Designing a minibinder against a Bacillales acyl-CoA thioesterase

The target is an acyl-CoA thioesterase from Bacillales: MAKPTYIVPSLEEWLKSFEFYSTVKVRYCETDMSGHVNNISYLVYLEQARGEYLLSLGAFNSSTTVVTADIWCHYHSEAFYADQLVVGVRVARLGNSSVDLEYCIIAAQDRRLVATAAGTIVMVDMQTKKPIPIPDPIRMSLNLS

Starting binder: DEERNDRLYQLIEERASDEEAEALIVIMAFYPLYSDEELVARFERKGVDPDIVREAIRIVDEQ

In silico complex, binder last:
Amino acid sequence: MAKPTYIVPSLEEWLKSFEFYSTVKVRYCETDMSGHVNNISYLVYLEQARGEYLLSLGAFNSSTTVVTADIWCHYHSEAFYADQLVVGVRVARLGNSSVDLEYCIIAAQDRRLVATAAGTIVMVDMQTKKPIPIPDPIRMSLNLS
Amino acid sequence: DEERNDRLYQLIEERASDEEAEALIVIMAFYPLYSDEELVARFERKGVDPDIVREAIRIVDEQ
């Protein structure tokens, strides 16, 4: 299978572009009967890391939040109970109200590439749920990431 | 390998700082992609003691 189109210019260079990381140790309840991490758990790891990233930039307050427009996840190898995972998050592109994010998941113990992902979030007004322009301070922080 | 991983987890457990523990896990995952200097600089910007970073690098590099 060809590598996902968002992994550019190469896997190695793309992995080096990540500055933000979050960690998670795989718990027993996140695995299926075969001992492998179930597909839903991967999406939880991605959402958690995204939340931590955005929180670190001050993107959440009483009047603004984000909604997910899409997410696509590509599995490269399996993860198992007790794996120590590292989840990277990076900005690929900024729109007026939207942010294209990319992610990697590495099993630290043996440096396995477990998953990669890409997806778009939209900044919205908390009450109206309508898109708003990315506030300038947050936009600057996202560009520095 | 399993023995190297056990030593790295021992180092992680010995640290009081969540930032230090996280840094060690990230180094475990990404070391081959970066030079020692790049790793030290990256985590020093995040407030992690350079000596801790260098200790983790020594453990990872011993195999």

All structures and binding outcomes here are computed predictions, not measurements.

Round 1. Q: The binder's Met28, in helix 2, rests against the target's Ala108 and Gln109, while loop residue Glu2 has no steady contact. What do Glu2Arg and Met28Glu do? A: They are expected to help, and become the baseline. Glu28 leaves Gln109 but keeps Ala108 and a backbone hydrogen bond to target Arg111, and Arg2 finds no partner. An acid may suit the surroundings of Arg111, though neither edit is isolated.

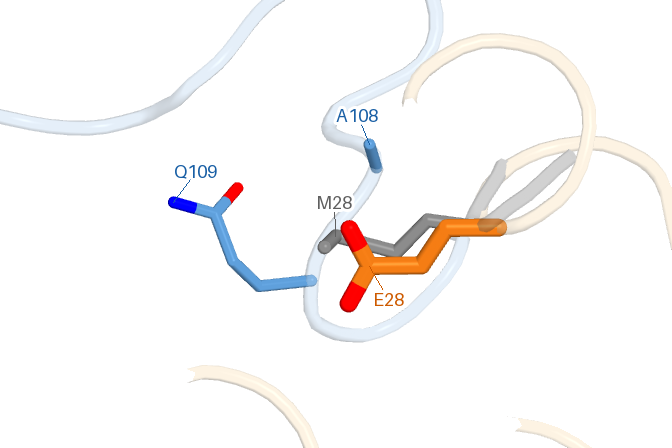
Met28Glu, with the old side chain gray, the new one orange, and the target's Ala108 and Gln109 blue. Only one of the repeated predictions is pictured each time, with dashes for its possible hydrogen bonds; only those that persist from model to model count as bonds in the text.

Round 2. Q: Leu33 in helix 2 touches the target's Glu12, Leu15 and Lys16, and loop residue Tyr34 lies against Lys16, hydrogen-bonding to its backbone. How do Leu33Glu and Tyr34Glu fare? A: By the model, binding is less likely, so the baseline stays. The binder sits differently, with Glu33 grazing target Pro131 and Glu34 unengaged. Carboxylates probably substitute poorly for this nonpolar packing.

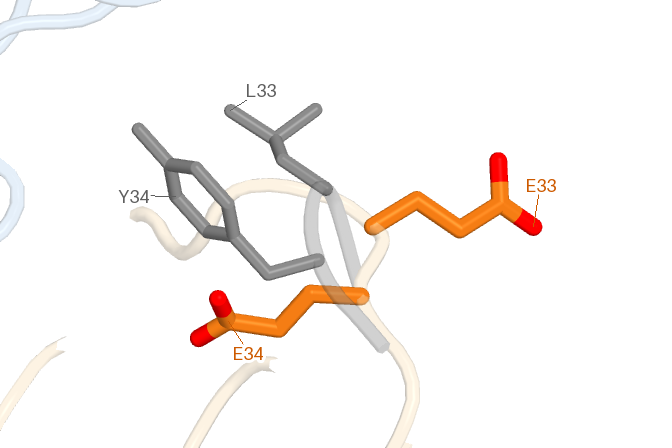
Leu33Glu and Tyr34Glu, with the old binder laid onto the new pose.

Round 3. Q: Tyr31 in helix 2 only brushes the target's Arg111. What follows from Tyr31Arg? A: The edit is expected to help and is kept. Arg31 is just as marginal to Arg111. Elsewhere, binder Asn5 and Leu8 gain contacts with target Gln109, and binder Tyr9 with target Lys25, while binder Glu22 leaves target Thr23. The contacts offer no clear explanation.

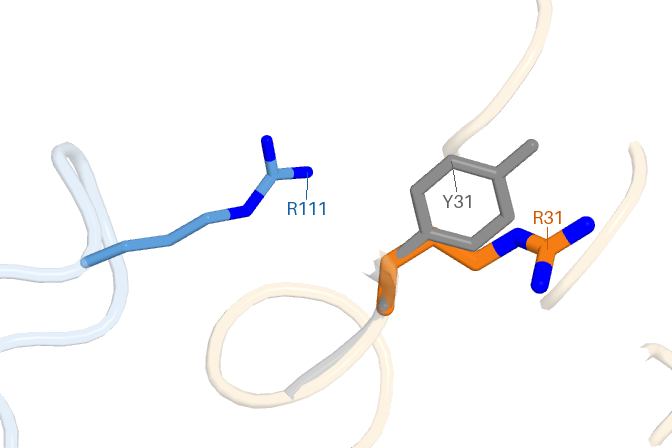
Tyr31Arg beside the target's Arg111.

Round 4. Q: Leu8 in helix 1 touches target Gln109. Arg42 in helix 3 hydrogen-bonds to the target backbone at Lys16 and Phe18 and forms a salt bridge with Glu19. What about Leu8Thr with Arg42Met? A: The pair is expected to hurt greatly and is dropped. Thr8 loses contact, and Met42 merely leans on target Tyr21. A likely cause is that methionine supplies neither arginine's charge nor its hydrogen-bond donors, though Thr8 may contribute.

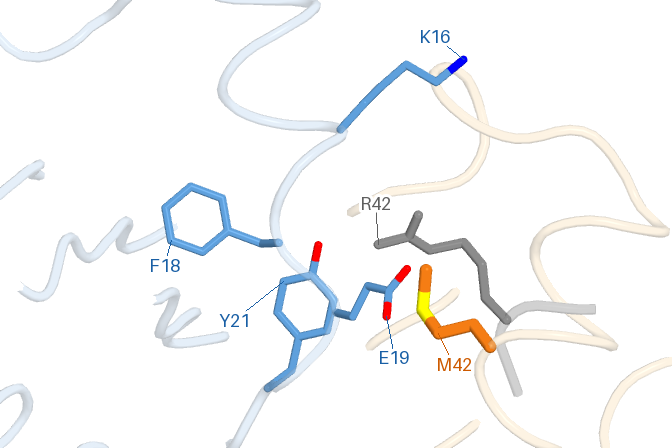
Arg42Met with the target's Lys16, Phe18, Glu19 and Tyr21.

Round 5. Q: Glu22 in helix 2 skims the target's Tyr21, Ser22 and Thr23, Val60 in helix 4 skims its Arg111, and loop residues Asp1 and Glu3 are free. What comes of Asp1Gly, Glu3Ala, Glu22Ser and Val60Ile? A: The model makes binding more likely, and all four enter the baseline. The binder's Ser22 nestles against Thr23 and hydrogen-bonds to it, while the other three gain no contacts. A short hydroxyl side chain may fit this strand better, but its share is unknown.

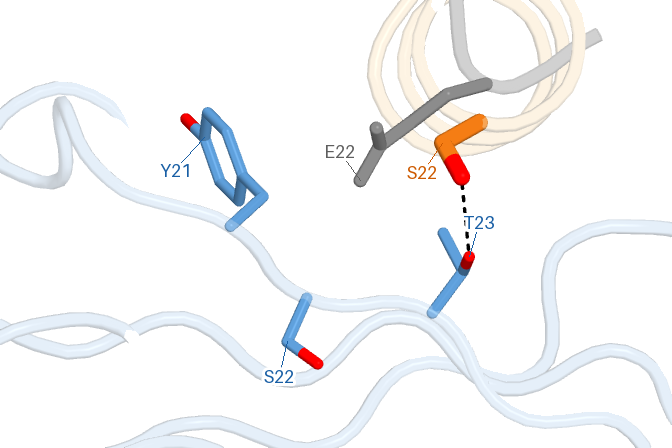
The binder's Glu22Ser facing the target's Tyr21, Ser22 and Thr23.

Round 6. Q: Binder Arg2 has no steady partner, and Tyr34 still holds target Lys16. What happens with Arg2Phe and Tyr34Glu? A: Binding becomes far less likely in the model, and neither is kept. Neither new residue engages the target, and binder Arg42 loses its salt bridge to target Glu19. Lost packing at position 34 is a plausible cause, and the acid does not pair with Lys16 despite their opposite charges.

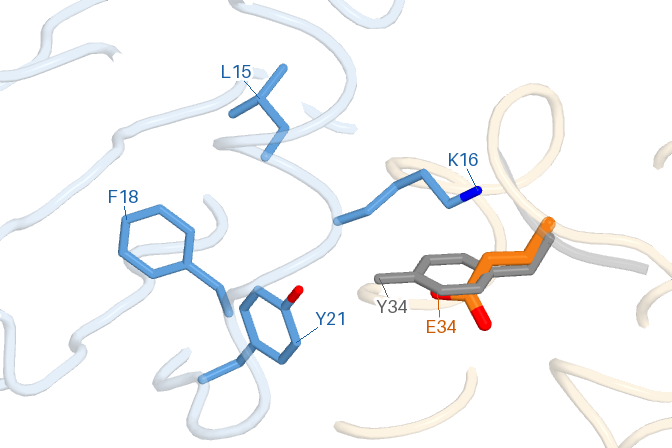
Tyr34Glu with the target's Leu15, Lys16, Phe18 and Tyr21.

Round 7. Q: In helix 2, Ile25 touches target Thr23 and Gln84, Glu28 meets target Ala108 and Arg111, and Arg31 grazes that arginine. Lys46 in helix 3 hydrogen-bonds to target Glu19's backbone. How do Ile25Phe, Glu28Leu, Arg31Tyr and Lys46Glu fare? A: They are expected to hurt, so the baseline stands. Leu28 and Tyr31 preserve their positions' contacts, but Phe25 loses Thr23, Glu46 loses the hydrogen bond, and binder Arg42's salt bridge disappears. Glu46 may repel Glu19, and undoing round 3 may also cost something.

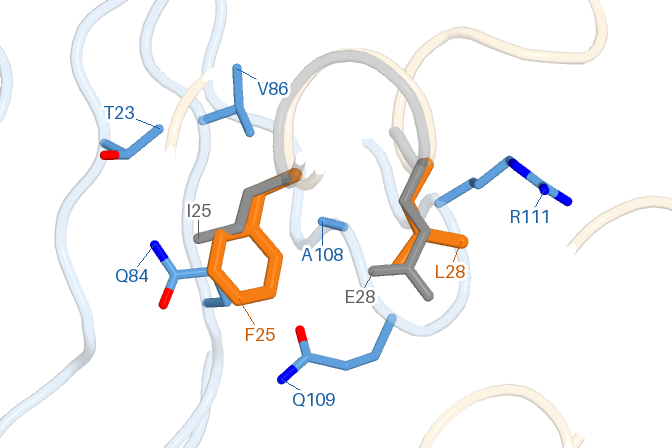
Ile25Phe and Glu28Leu among the target's Thr23, Gln84, Val86, Ala108, Gln109 and Arg111.

Round 8. Q: Tyr9 in helix 1 lies against target Gln84 and Gln109, while the binder's Arg2 is free, Arg31 brushes target Arg111 and Tyr34 holds target Lys16. What do Arg2Ser, Tyr9Ser, Arg31Glu and Tyr34Asp do? A: By the model, this design is much less likely to bind, and it is discarded. The pose changes, and none of the new residues makes lasting contact. Losing both aromatic surfaces probably matters, though the effects cannot be separated.

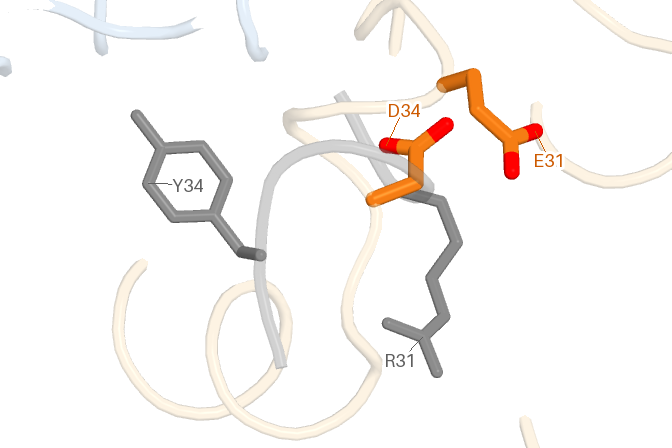
Tyr34Asp and Arg31Glu, with the old binder laid onto the new pose.

Round 9. Q: Val26 in helix 2 sits against the target's Tyr21 and Val86, and binder Ala3 is free. What results from Ala3Glu and Val26Ala? A: They are expected to hurt badly and are left behind. Ala26 reaches Tyr21 but not Val86, and Glu3 has no partner. Since earlier baselines carried Glu3, an underfilled hydrophobic site at position 26 seems the likelier cause.

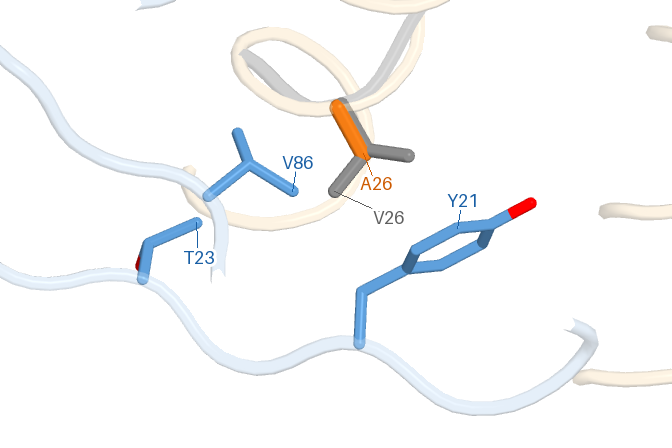
Val26Ala with the target's Tyr21, Thr23 and Val86.

Round 10. Q: Binder Gly1 is free, and Glu28 touches target Ala108 while its backbone bonds to target Arg111. What about Gly1Pro and Glu28Gln? A: Predicted binding is about the same, and the baseline stays. Pro1 remains free and Gln28 keeps both contacts, which suggests that position 28 does not need a negative charge.

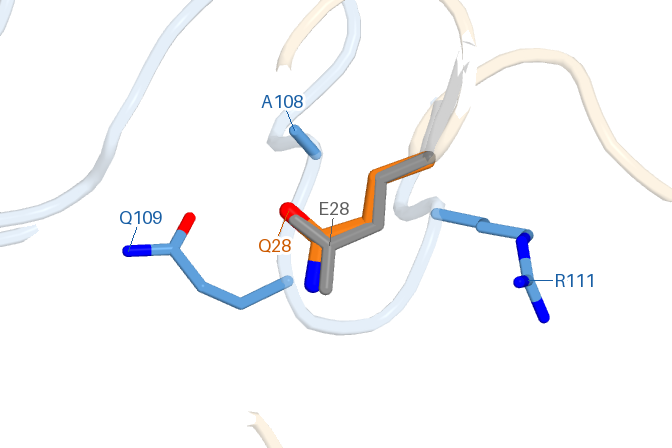
Glu28Gln with the target's Ala108, Gln109 and Arg111.

Round 11. Q: Ala3, in the binder's opening loop, has no steady target contact. What does Ala3Ser do? A: It is expected to make little difference and is not adopted. Ser3 is equally unengaged, so its hydroxyl presumably has nothing to add.

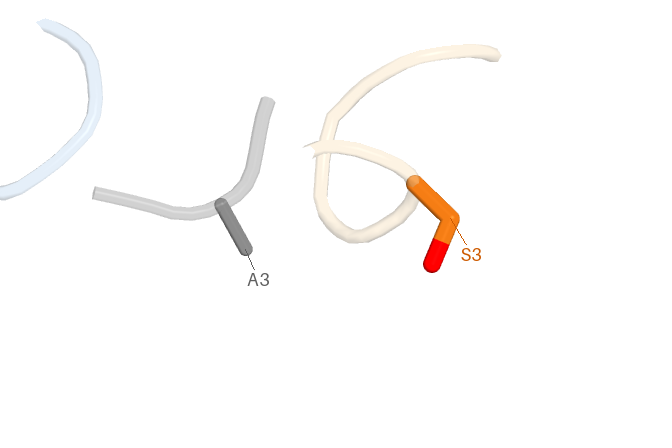
Ala3Ser, with the old binder laid onto the new pose.

Round 12. Q: How does Ala3Tyr fare at the same free position? A: The model finds binding about as likely as before, so Ala3 remains. The ring just reaches target Gln109, probably too lightly to matter.

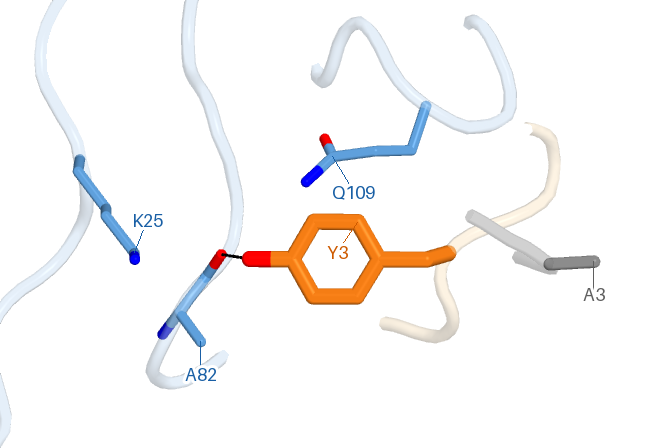
Ala3Tyr with the target's Lys25, Ala82 and Gln109.

Round 13. Q: Binder Ile25 spans target Thr23 and Gln84, and binder Lys46 bonds to the target backbone at Glu19. What follows from Ile25Ala and Lys46Gln? A: Binding is far less likely by the model, and both are dropped. Ala25 retains only Gln84, and Gln46 grazes Glu19 without the hydrogen bond. Both side chains may be too short, and either could account for the loss.

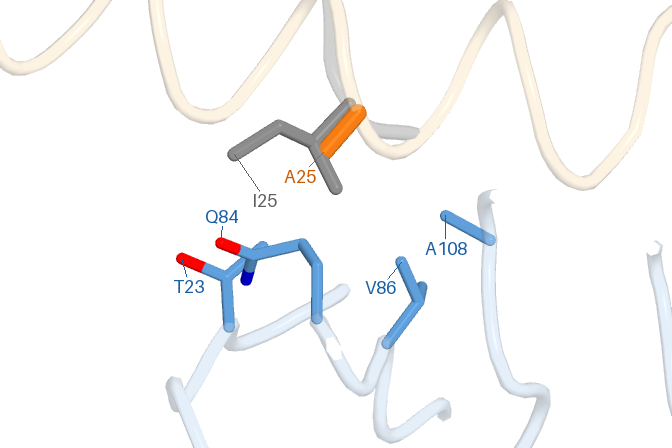
Ile25Ala with the target's Thr23, Gln84, Val86 and Ala108.

Round 14. Q: Pro32 in helix 2 rests against target Arg111, and binder Tyr34 both touches and hydrogen-bonds to target Lys16. What comes of Pro32Asp and Tyr34Leu? A: Together they are expected to help, giving a new baseline. Asp32 forms a salt bridge with Arg111, and Leu34 stays against Lys16 without the hydrogen bond. The binder's Phe43 and Lys46 also settle onto target Tyr21. The charge pair plausibly contributes, and position 34 appears to need nonpolar bulk more than a hydroxyl.

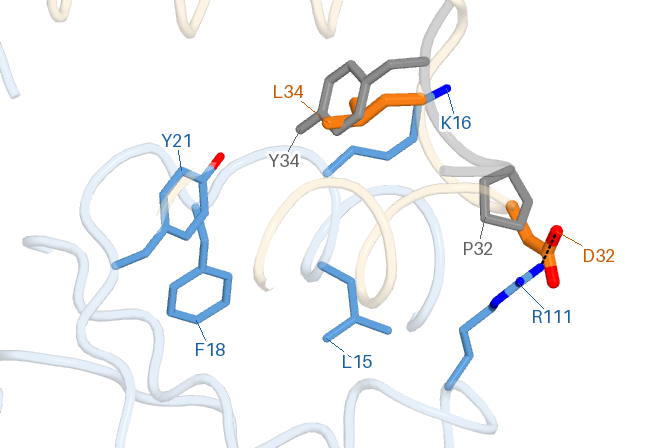
Tyr34Leu and Pro32Asp with the target's Leu15, Lys16, Phe18, Tyr21 and Arg111.

Round 15. Q: With binder Asp32 paired to target Arg111, what does Asp32Gln do? A: It is expected to hurt, so Asp32 stays. Gln32 touches Arg111 without a salt bridge, and binder Ala29 loses target Ile106. This lone edit supports the idea that negative charge matters here.

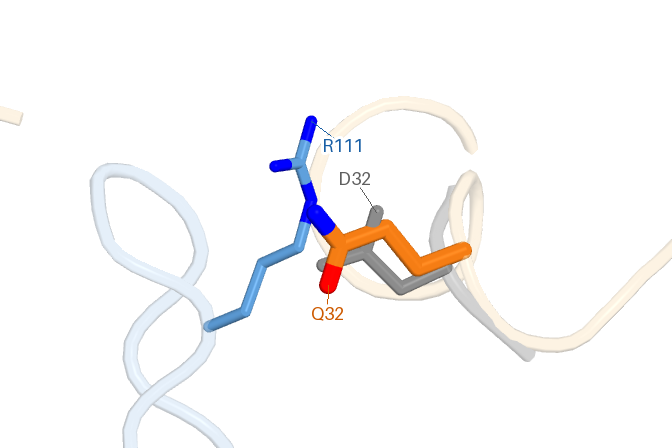
Asp32Gln beside the target's Arg111.

Round 16. Q: Val48 lies in a binder loop with no lasting target contact. What about Val48Ile? A: Expected binding is essentially unchanged, and the baseline holds. Ile48 also makes no contact, so the extra methyl group probably goes unused.

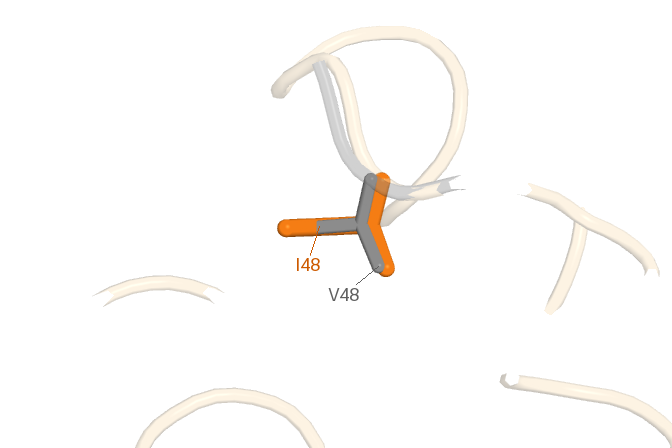
Val48Ile, with no target residue close enough to draw.

Round 17. Q: Binder Val26 still sits against target Tyr21 and Val86. How does Val26Ile fare? A: The model makes binding less likely, and valine is retained. Ile26 keeps both contacts and adds target Thr23, so lost contact is not the explanation. Taken with round 9, this suggests a snug site that alanine underfills and isoleucine crowds.

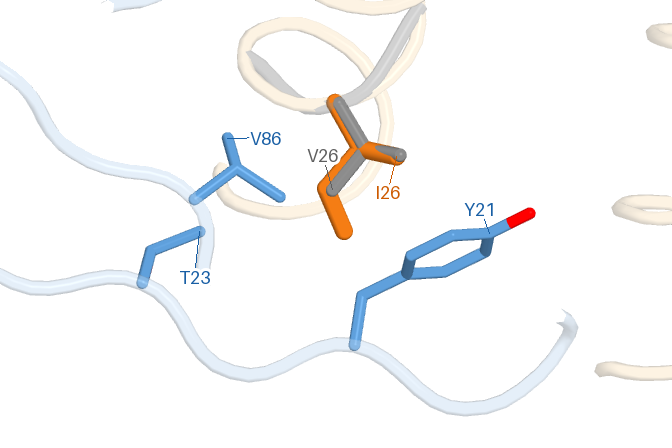
Val26Ile with the target's Tyr21, Thr23 and Val86.

The best design is the baseline from round 14, which has a confidently predicted interface and, by the model, is far more likely to bind than the start: GRARNDRLYQLIEERASDEEASALIVIEAFRDLLSDEELVARFERKGVDPDIVREAIRIIDEQ

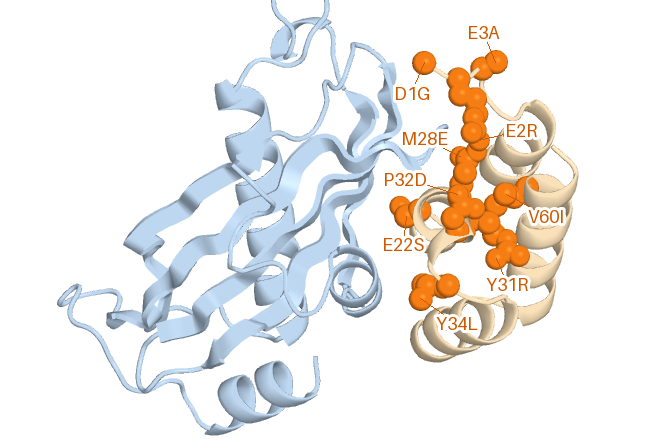
The final complex, with the target pale blue, the binder pale orange and side chains that differ from the start as orange spheres.

The predictions favor a nonpolar face on binder helix 2, with Ile25, Val26, Ala29 and Phe30 covering the target's strands around Tyr21, Thr23, Val86 and Ile106. Size appears to matter, especially at position 26, while positions 29 and 30 were never varied. Leu33 and a bulky, uncharged residue such as Leu34 suit the target helix around Leu15 and Lys16.

Around this core, the predictions favor matched polar partners on the binder: an acid at 32 for target Arg111, Arg42 and Lys46 for target Glu19 and the nearby backbone, and possibly serine at 22 for target Thr23. Binder positions 1, 3 and 48 look tolerant, and 28 accepts glutamate or glutamine. The model disfavors neutralizing Asp32 or enlarging Val26. Judging from combined edits, it also disfavors acids at 33, 34 or 46, shrinking Val26, resizing Ile25 and removing the positive charge at 42 or 46.